Q: The target is an EfeO-type cupredoxin-like domain-containing protein from Actinomycetota: MRSKTAIRKPVGSIGAVVATALLAGACGGGSGSSSVAVEPEDGVLRIVADDTHDFDADAYVVSAGELRVDYVQSGFQNHTLVIEGIEDQMRLEVENGGRDSGTVTLQPGRYIIYCDVAGHRDGGMEARLLVE

The starting binder is an antibody Fv, with each chain numbered sequentially: VH: QVQLQQSGPELVRPGVSVKISCKGSGHTFDVYVMHWVRQSHVKSLEWIGVIFVEFDKINYNQRFKGKATMTVDKSSSTAYLELARLTSEDSAIYYCSRLEYYGLEKVQYWGQGTTLTVSS VL: DIMLTQSPLSLPVSLGDQASISCRSSQGLLLSDGNTYLEWYLQKPGQSPKLLIYKVSNRYSGVPDRFSGSGSGTDFILKISRVEAEDLGVYYCFQINPDSLTFGGGTKLEIK

A model of the two together, with the target as the first chain:
Amino acid sequence: MRSKTAIRKPVGSIGAVVATALLAGACGGGSGSSSVAVEPEDGVLRIVADDTHDFDADAYVVSAGELRVDYVQSGFQNHTLVIEGIEDQMRLEVENGGRDSGTVTLQPGRYIIYCDVAGHRDGGMEARLLVE
Amino acid sequence: QVQLQQSGPELVRPGVSVKISCKGSGHTFDVYVMHWVRQSHVKSLEWIGVIFVEFDKINYNQRFKGKATMTVDKSSSTAYLELARLTSEDSAIYYCSRLEYYGLEKVQYWGQGTTLTVSS
Amino acid sequence: DIMLTQSPLSLPVSLGDQASISCRSSQGLLLSDGNTYLEWYLQKPGQSPKLLIYKVSNRYSGVPDRFSGSGSGTDFILKISRVEAEDLGVYYCFQINPDSLTFGGGTKLEIK
Repeated sequence: MRSKTAIRKPVGSIGAVVATALLAGACGGGSGSSSVAVEPEDGVLRIVADDTHDFDADAYVVSAGELRVDYVQSGFQNHTLVIEGIEDQMRLEVENGGRDSGTVTLQPGRYIIYCDVAGHRDGGMEARLLVE
Repeated sequence: QVQLQQSGPELVRPGVSVKISCKGSGHTFDVYVMHWVRQSHVKSLEWIGVIFVEFDKINYNQRFKGKATMTVDKSSSTAYLELARLTSEDSAIYYCSRLEYYGLEKVQYWGQGTTLTVSS
Repeated sequence: DIMLTQSPLSLPVSLGDQASISCRSSQGLLLSDGNTYLEWYLQKPGQSPKLLIYKVSNRYSGVPDRFSGSGSGTDFILKISRVEAEDLGVYYCFQINPDSLTFGGGTKLEIK
């Protein structure tokens, strides 16, 4: 299982670690090559899957409180999205070019999001969710 | 309610190109998945390709690479299929279709079809 | 490409008969997500194809329960328990693999 590189926030910035937001579905076979955290736009965190065992980023950064999540499949296979330790609070599921949405209320902290389809997390389908 | 309206029939000579349009209406989505499919008397239904519009991601059937070019004009909600170097074997009815999921619900929308006749 | 072979090519029936249509793939269709994306479409004369069944056995919204899909691996079947006049047309199986999306050759359901 591969872990993705954490991103250090700049001093004096409000948790933003985005010099370049990459929405590309480039396979993170070099998952260590993606060091940019993704942030919400218009209050919605968008997370993208494809036909690999990976998310579109290694890390996501959000504010504490209520979080709206849009989960989008840019390919065909089934994937889920859950948060470790609170899987019962939100489970999103996508396949075949589809999308799903949900909300979850988060305290500040470091969380892990992952796909719970058998074998997918072990194949690299997890990322950090940093709540500030 | 989504509707897909395709351009009218085409009668062309071999060797030219044609561009078929598929205009969406009833929804203002600029985020969708569009398939193109053709149907000939000889080959029946053939999948041509898919475009994931939100991502500008295109997957072609290998047999149609170099023959077909799919594009989308998001401002007019119109998808296009361009077919090059036409031969009589390209004579078919061409369909656009949205085939995707919203949550757990599969949805489908089909254009009415565009008949292409390539005659020598 | 993944080939889908349908049989029979033509299936004459009387109204009220049970009908069975076979779709056989050149390779297994189970994907690493645990799903098989095998679909069935009906095309009536002069109309676009319409989805009946997806993921082997799930009926699309509004499809009557006299339609059922089954199968696994390489062998799939569509059954119609009591054929009605509105069921006549050409049936196609379709499979989705990220590297290959293909239709079967079709089975024409027609009156004897």

Where do they meet?

A: Mostly on target loops, from Ser74 to Asn78 and Glu95 to Gly97, and on neighboring strands carrying Arg46, Val48, Val72 and Arg99. All structures and binding effects here are predictions, not measurements. Each mutant is compared with the parent, the best design so far.

Q: What happens with heavy Leu104Met and light Tyr37Phe?

A: The mutant is predicted to bind worse. Light Tyr37 hydrogen-bonds to target Glu95 and the Asn78 backbone, whereas phenylalanine, lacking the hydroxyl, only rests against Glu95 and Asn96. Heavy Met104 also loses leucine's faint touch on target Glu93, so either edit could be responsible.

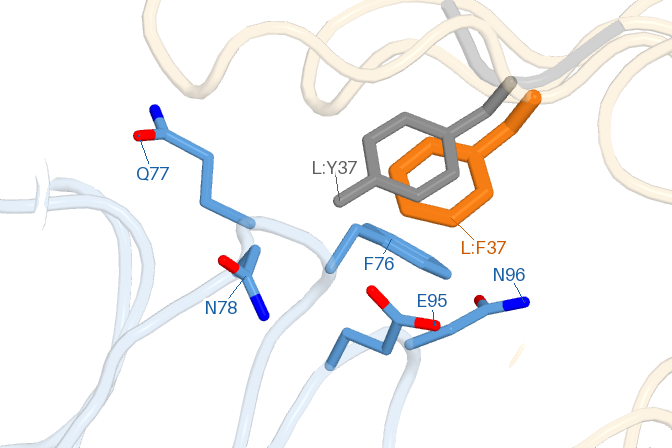
Light Tyr37Phe near target Asn78, Glu95 and Asn96, with the old side chain gray, the new one orange and target residues blue. Only one of the repeated predictions is pictured each time, with dashes for its possible hydrogen bonds; the text goes by what most predictions agree on, which may be fewer bonds.

Q: And heavy Tyr102Trp with light Tyr37Trp?

A: Predicted binding is about the same, and the parent stays. Light Trp37 also trades the hydrogen bonds for contact with target Glu95 and Asn96, while neither heavy 102 residue steadily touches the target. Heavy Leu104 gains contact with target Glu93 and Glu95, perhaps offsetting the loss.

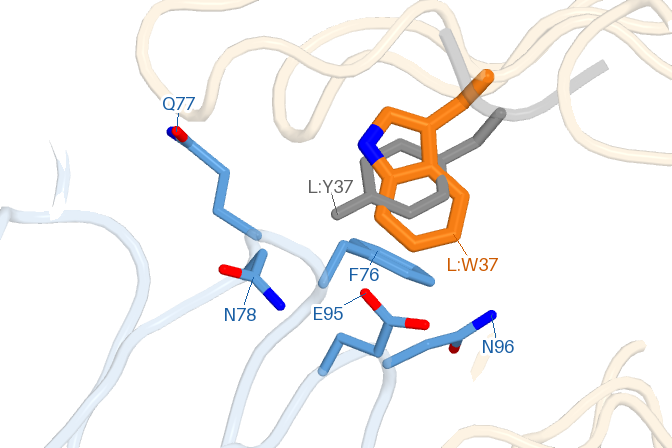
Light Tyr37Trp near target Asn78, Glu95 and Asn96.

Q: What about heavy Val31Ser and heavy Leu99Ile?

A: This mutant is a better predicted binder and becomes the parent. Heavy Ser31 only brushes target Val72, Gly97 and Arg99, and heavy Ile99 loses a faint contact with target Asn96. The benefit may be indirect: heavy Leu104 settles against target Glu93 and Glu95, and heavy Tyr101 moves its hydrogen bond from Glu95 to Asn96.

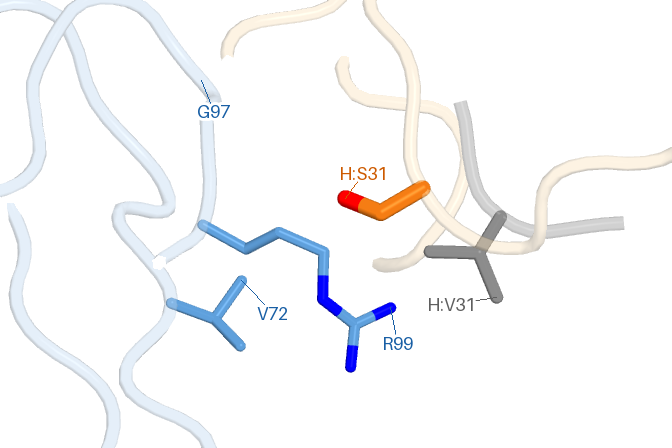
Heavy Val31Ser near target Val72, Gly97 and Arg99.

Q: How do heavy Phe52Leu and heavy Lys57Thr fare?

A: The mutant is predicted to bind much worse. Heavy Phe52 lies across target Ser74, Gly75, Phe76 and Gly97, and leucine no longer reaches Phe76. The short threonine loses lysine's hydrogen bond to the target Ser74 backbone. Light-chain bonds to target Gln77 and His120 also disappear, suggesting that the disturbance spreads.

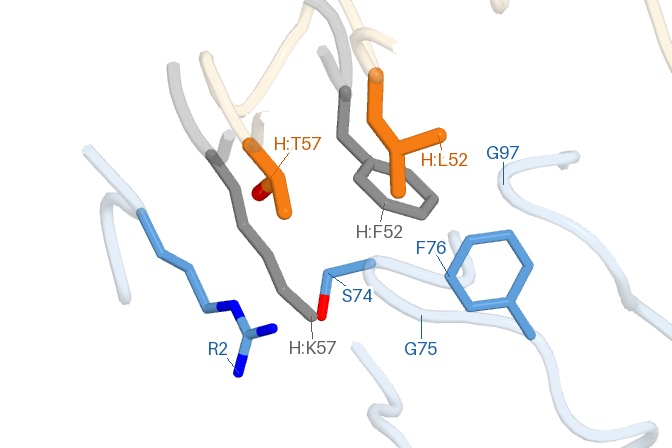
Heavy Phe52Leu and Lys57Thr near target Ser74, Gly75, Phe76 and Gly97.

Q: What do heavy Glu54Leu and heavy Tyr101Asn do?

A: The mutant is predicted to bind better, and both edits carry forward. Heavy Leu54 gives up a salt bridge to target Arg46 and only grazes Arg46 and Val72. Heavy Asn101 drops tyrosine's contacts with target Glu95 and Asn96 but keeps the backbone-to-backbone hydrogen bond with target Arg99. These losses do not explain the improvement.

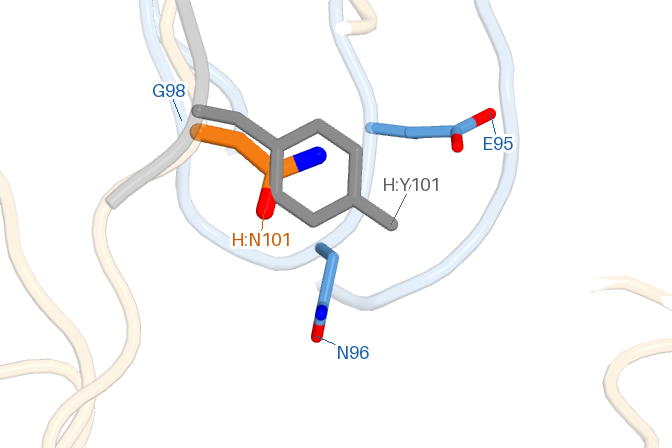
Heavy Tyr101Asn near target Glu95, Asn96 and Gly98.

Q: What follows from heavy Phe29Val and heavy Val33Asp?

A: The result is a poorer predicted binder. Valine at heavy 29 loses the ring's contact with target Arg99. Heavy Val33 sits against target Gly97, which aspartate only skims, possibly because a charge is ill suited to that spot without a partner.

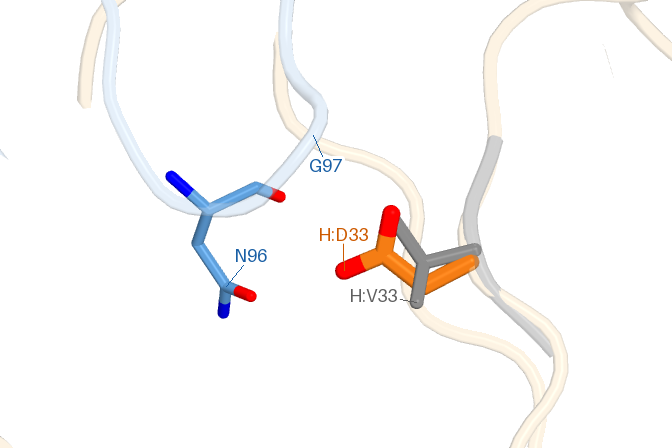
Heavy Val33Asp near target Asn96 and Gly97.

Q: And heavy Asn101Arg with heavy Gly103His?

A: This mutant is predicted to bind worse. Heavy Arg101 gains a salt bridge to target Glu95, but both edited positions lose their backbone hydrogen bonds with target Arg99. Glycine allows backbone shapes that other residues resist, so the loop may no longer align with the target strand.

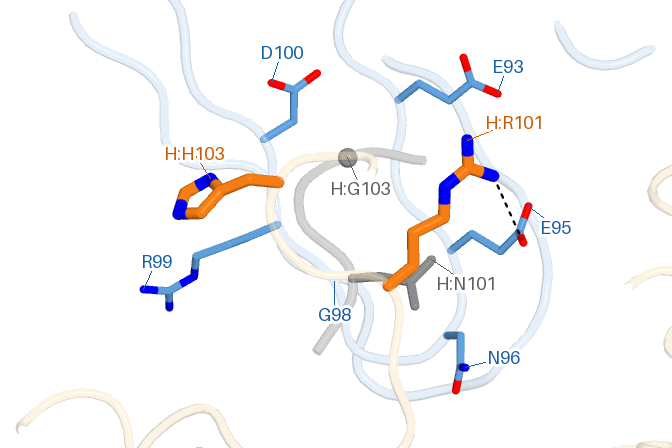
Heavy Asn101Arg and Gly103His near target Glu95 and Arg99.

Q: How about heavy Tyr102Phe and heavy Lys106Asp?

A: The mutant is a poorer predicted binder. Both old residues make only glancing contact, whereas heavy Phe102 lies against target Arg99 and Asp100, and heavy Asp106 hydrogen-bonds to target Asn96. Those gains leave the decline unexplained, though a new negative charge may be unwelcome on this acidic part of the target.

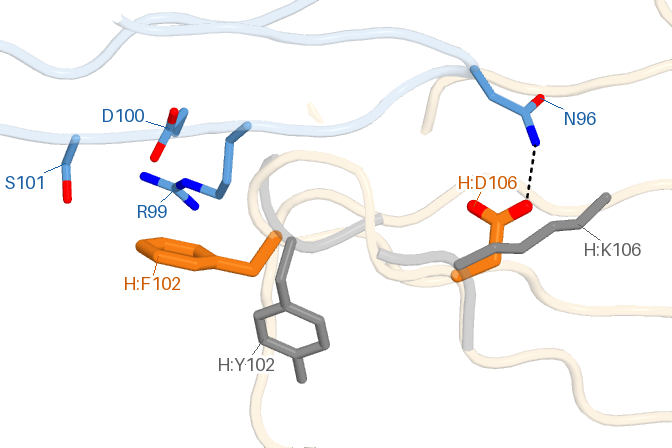
Heavy Tyr102Phe and Lys106Asp near target Asn96, Arg99 and Asp100.

Q: What comes of heavy Phe55Ala and light Leu31Ile?

A: The mutant is predicted to bind worse. Heavy Phe55 covers a hydrophobic patch of target Val11, Val48 and Val72, along with Ser74, and alanine reaches only Ser74. Uncovering the valines is a plausible cost. Light Ile31 still touches target Gln77, although nearby light Asp33 loses its backbone bond to that residue.

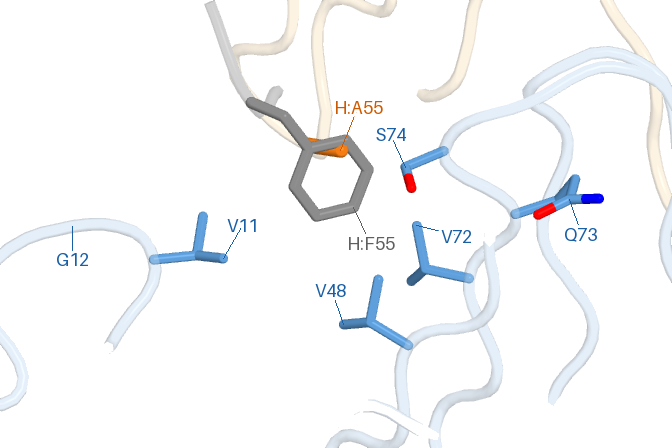
Heavy Phe55Ala near target Val11, Val48, Val72 and Ser74.

Q: And heavy Phe55Trp with light Tyr37Ser?

A: This is a much poorer predicted binder. Tryptophan keeps target Val48, Val72 and Ser74 but misses Val11. In this parent, light Tyr37 touches target Gln77 and hydrogen-bonds to the Asn78 backbone, while serine makes no steady contact. Since tryptophan at light 37 is tolerated in an earlier pairing, lost bulk may matter more than the lost bond.

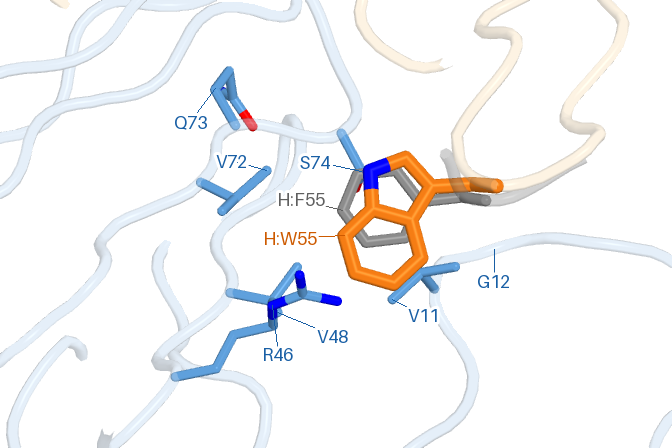
Heavy Phe55Trp near target Val11, Val48, Val72 and Ser74.

Q: What about heavy Ser31Leu and heavy Phe55Leu?

A: The mutant is predicted to bind worse. Heavy Ser31 rests against target Arg99 in this parent, and leucine does too. Heavy Leu55 keeps target Val48, Val72 and Ser74 but loses Val11. The contacts change too little to show which edit is costly.

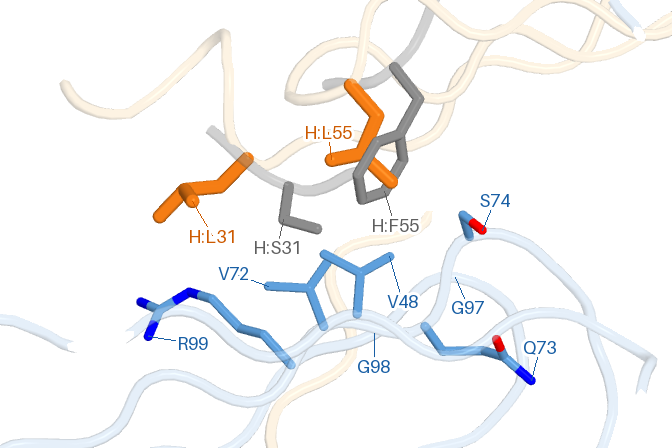
Heavy Phe55Leu and Ser31Leu near target Val48, Val72, Ser74 and Arg99.

Q: How does the mutant with heavy Phe29Ser and light Asp33Asn compare?

A: It is predicted to bind much worse. Light Asp33 nestles against target Gln77 and Asn78 and hydrogen-bonds to both. Asparagine, similar in size but neutral, loses that hold, and neighboring light Ser32 loses its bonds to target Gln77 and His120. Heavy Ser29 also retains little of the ring's contact with target Arg99.

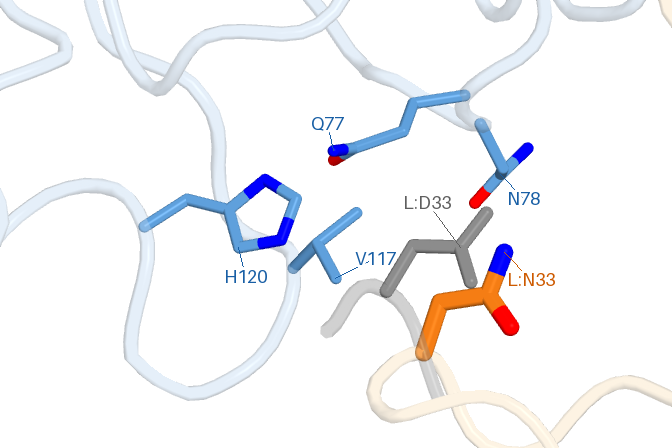
Light Asp33Asn near target Gln77, Asn78, Val117 and His120.

Q: And heavy Phe29Tyr with heavy Phe55Leu?

A: Predicted binding is essentially unchanged, so the parent stays. Heavy Tyr29 keeps a ring against target Arg99 and adds a hydrogen bond to its backbone. Heavy Leu55 still covers target Val48 and Val72 but loses Val11 and Ser74. The edits may cancel, or both may be nearly neutral.

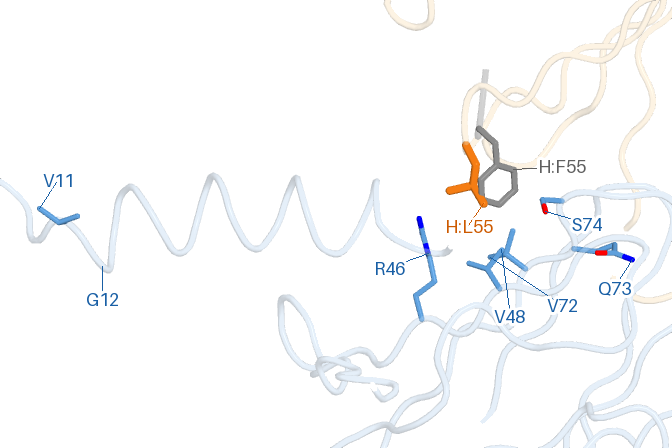
Heavy Phe55Leu near target Val11, Val48, Val72 and Ser74.

Q: What happens with heavy Ser31Asn and light Asp33Asn?

A: The mutant is a far poorer predicted binder. Heavy Asn31 only brushes target Arg99 and its surroundings. Light Asn33 again loses the bonds to target Gln77 and Asn78, and light Ser32 lets go of target His53, Gln77 and His120. The same loss beside a different heavy edit suggests that aspartate organizes this light-chain loop.

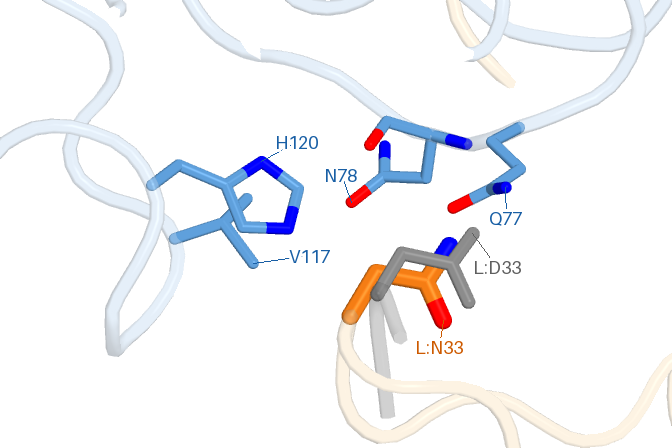
Light Asp33Asn near target Gln77, Asn78, Val117 and His120.

Q: What do heavy Ser31His and heavy Phe52His do?

A: The mutant is predicted to bind far worse. Heavy His31 swaps contact with target Arg99 for a hydrogen bond to the Gly97 backbone. Heavy His52 bonds to the target Ser74 backbone but leaves Gly75, Phe76 and Gly97. Glycines expose flat stretches of backbone, which a broad nonpolar ring probably covers better than a smaller polar one.

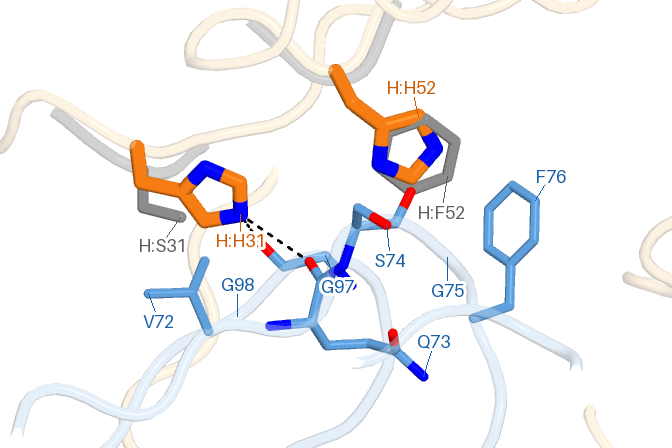
Heavy Phe52His and Ser31His near target Ser74, Gly75, Phe76 and Gly97.

Q: How about heavy Ser31Lys and light Asp33Glu?

A: This mutant is a poorer predicted binder. Heavy Lys31 puts a positive charge beside target Arg99, where repulsion is likely. Light Glu33 keeps aspartate's charge but is longer, and it loses target Gln77 and Asn78, only grazing Val117. Charge alone therefore seems insufficient there.

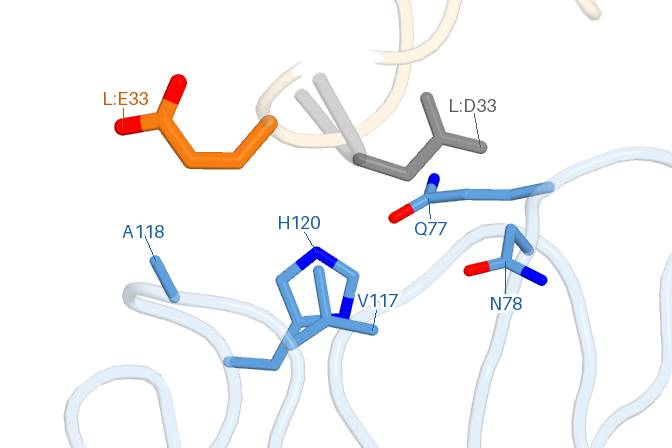
Light Asp33Glu near target Gln77, Asn78 and Val117.

Q: And heavy Ser31Tyr with heavy Phe55Tyr?

A: The mutant is predicted to bind worse. Heavy Tyr31 maintains contact with target Arg99, but heavy Tyr55 keeps only Val48, losing Val11, Val72 and Ser74. Its hydroxyl may fit badly among the valines, though the bulk added at heavy 31 could also contribute.

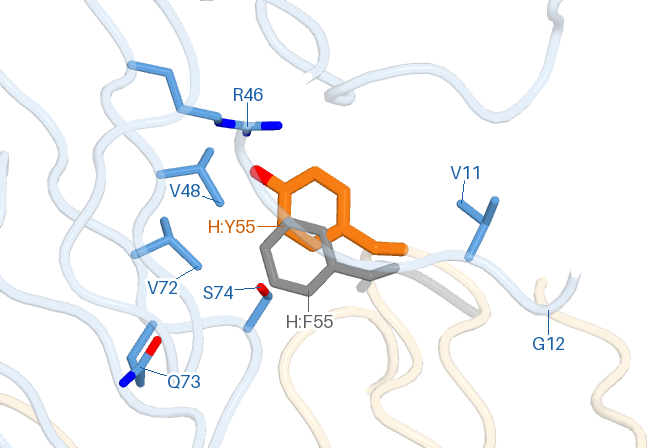
Heavy Phe55Tyr near target Val11, Val48, Val72 and Ser74.

Q: Which design is best overall?

A: The one carrying heavy Val31Ser, Glu54Leu, Leu99Ile and Tyr101Asn, with the light chain unchanged. It is predicted to bind far better than the start, with a confidently modelled interface. Because the edits come in pairs, none can be credited alone.

Its sequence is: VH: QVQLQQSGPELVRPGVSVKISCKGSGHTFDSYVMHWVRQSHVKSLEWIGVIFVLFDKINYNQRFKGKATMTVDKSSSTAYLELARLTSEDSAIYYCSRIENYGLEKVQYWGQGTTLTVSS VL: DIMLTQSPLSLPVSLGDQASISCRSSQGLLLSDGNTYLEWYLQKPGQSPKLLIYKVSNRYSGVPDRFSGSGSGTDFILKISRVEAEDLGVYYCFQINPDSLTFGGGTKLEIK

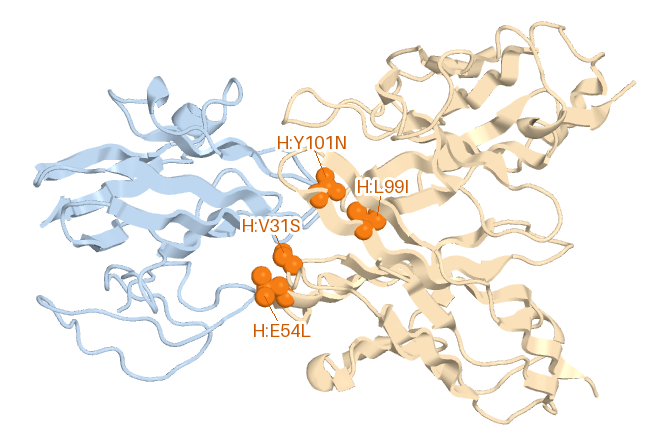
The whole final complex, with the target pale blue, the binder pale orange and side chains that differ from the start as orange spheres.

Q: What does this target want from a binder?

A: The predictions favor nonpolar cover in the middle of the site. Heavy Phe52 spans target Ser74 to Phe76 and Gly97, heavy Val33 meets Gly97, and light Ile96, Pro98 and Leu101 surround Phe76. The target's valine patch suits phenylalanine at heavy 55, with leucine tolerated alongside heavy Tyr29. Next to it, heavy Lys57 is long enough to bond to the target Ser74 backbone.

Around target Arg99, they favor an aromatic ring at heavy 29, a salt bridge from heavy Asp30, a small serine at heavy 31, and backbone hydrogen bonds from heavy Asn101 and Gly103. On the light chain, Ser32, Asp33 and a large ring at 37 hold the target's Gln77 and Asn78 region, while Lys55 pairs with target Glu95.

Within the limits of paired edits, the predictions argue against replacing light Asp33 even conservatively, shrinking the rings at heavy 29, heavy 52 or light 37, putting alanine or a polar group on the valine patch, or adding bulk or positive charge at heavy 31. They also disfavor trading backbone bonds with target Arg99 for a new salt bridge.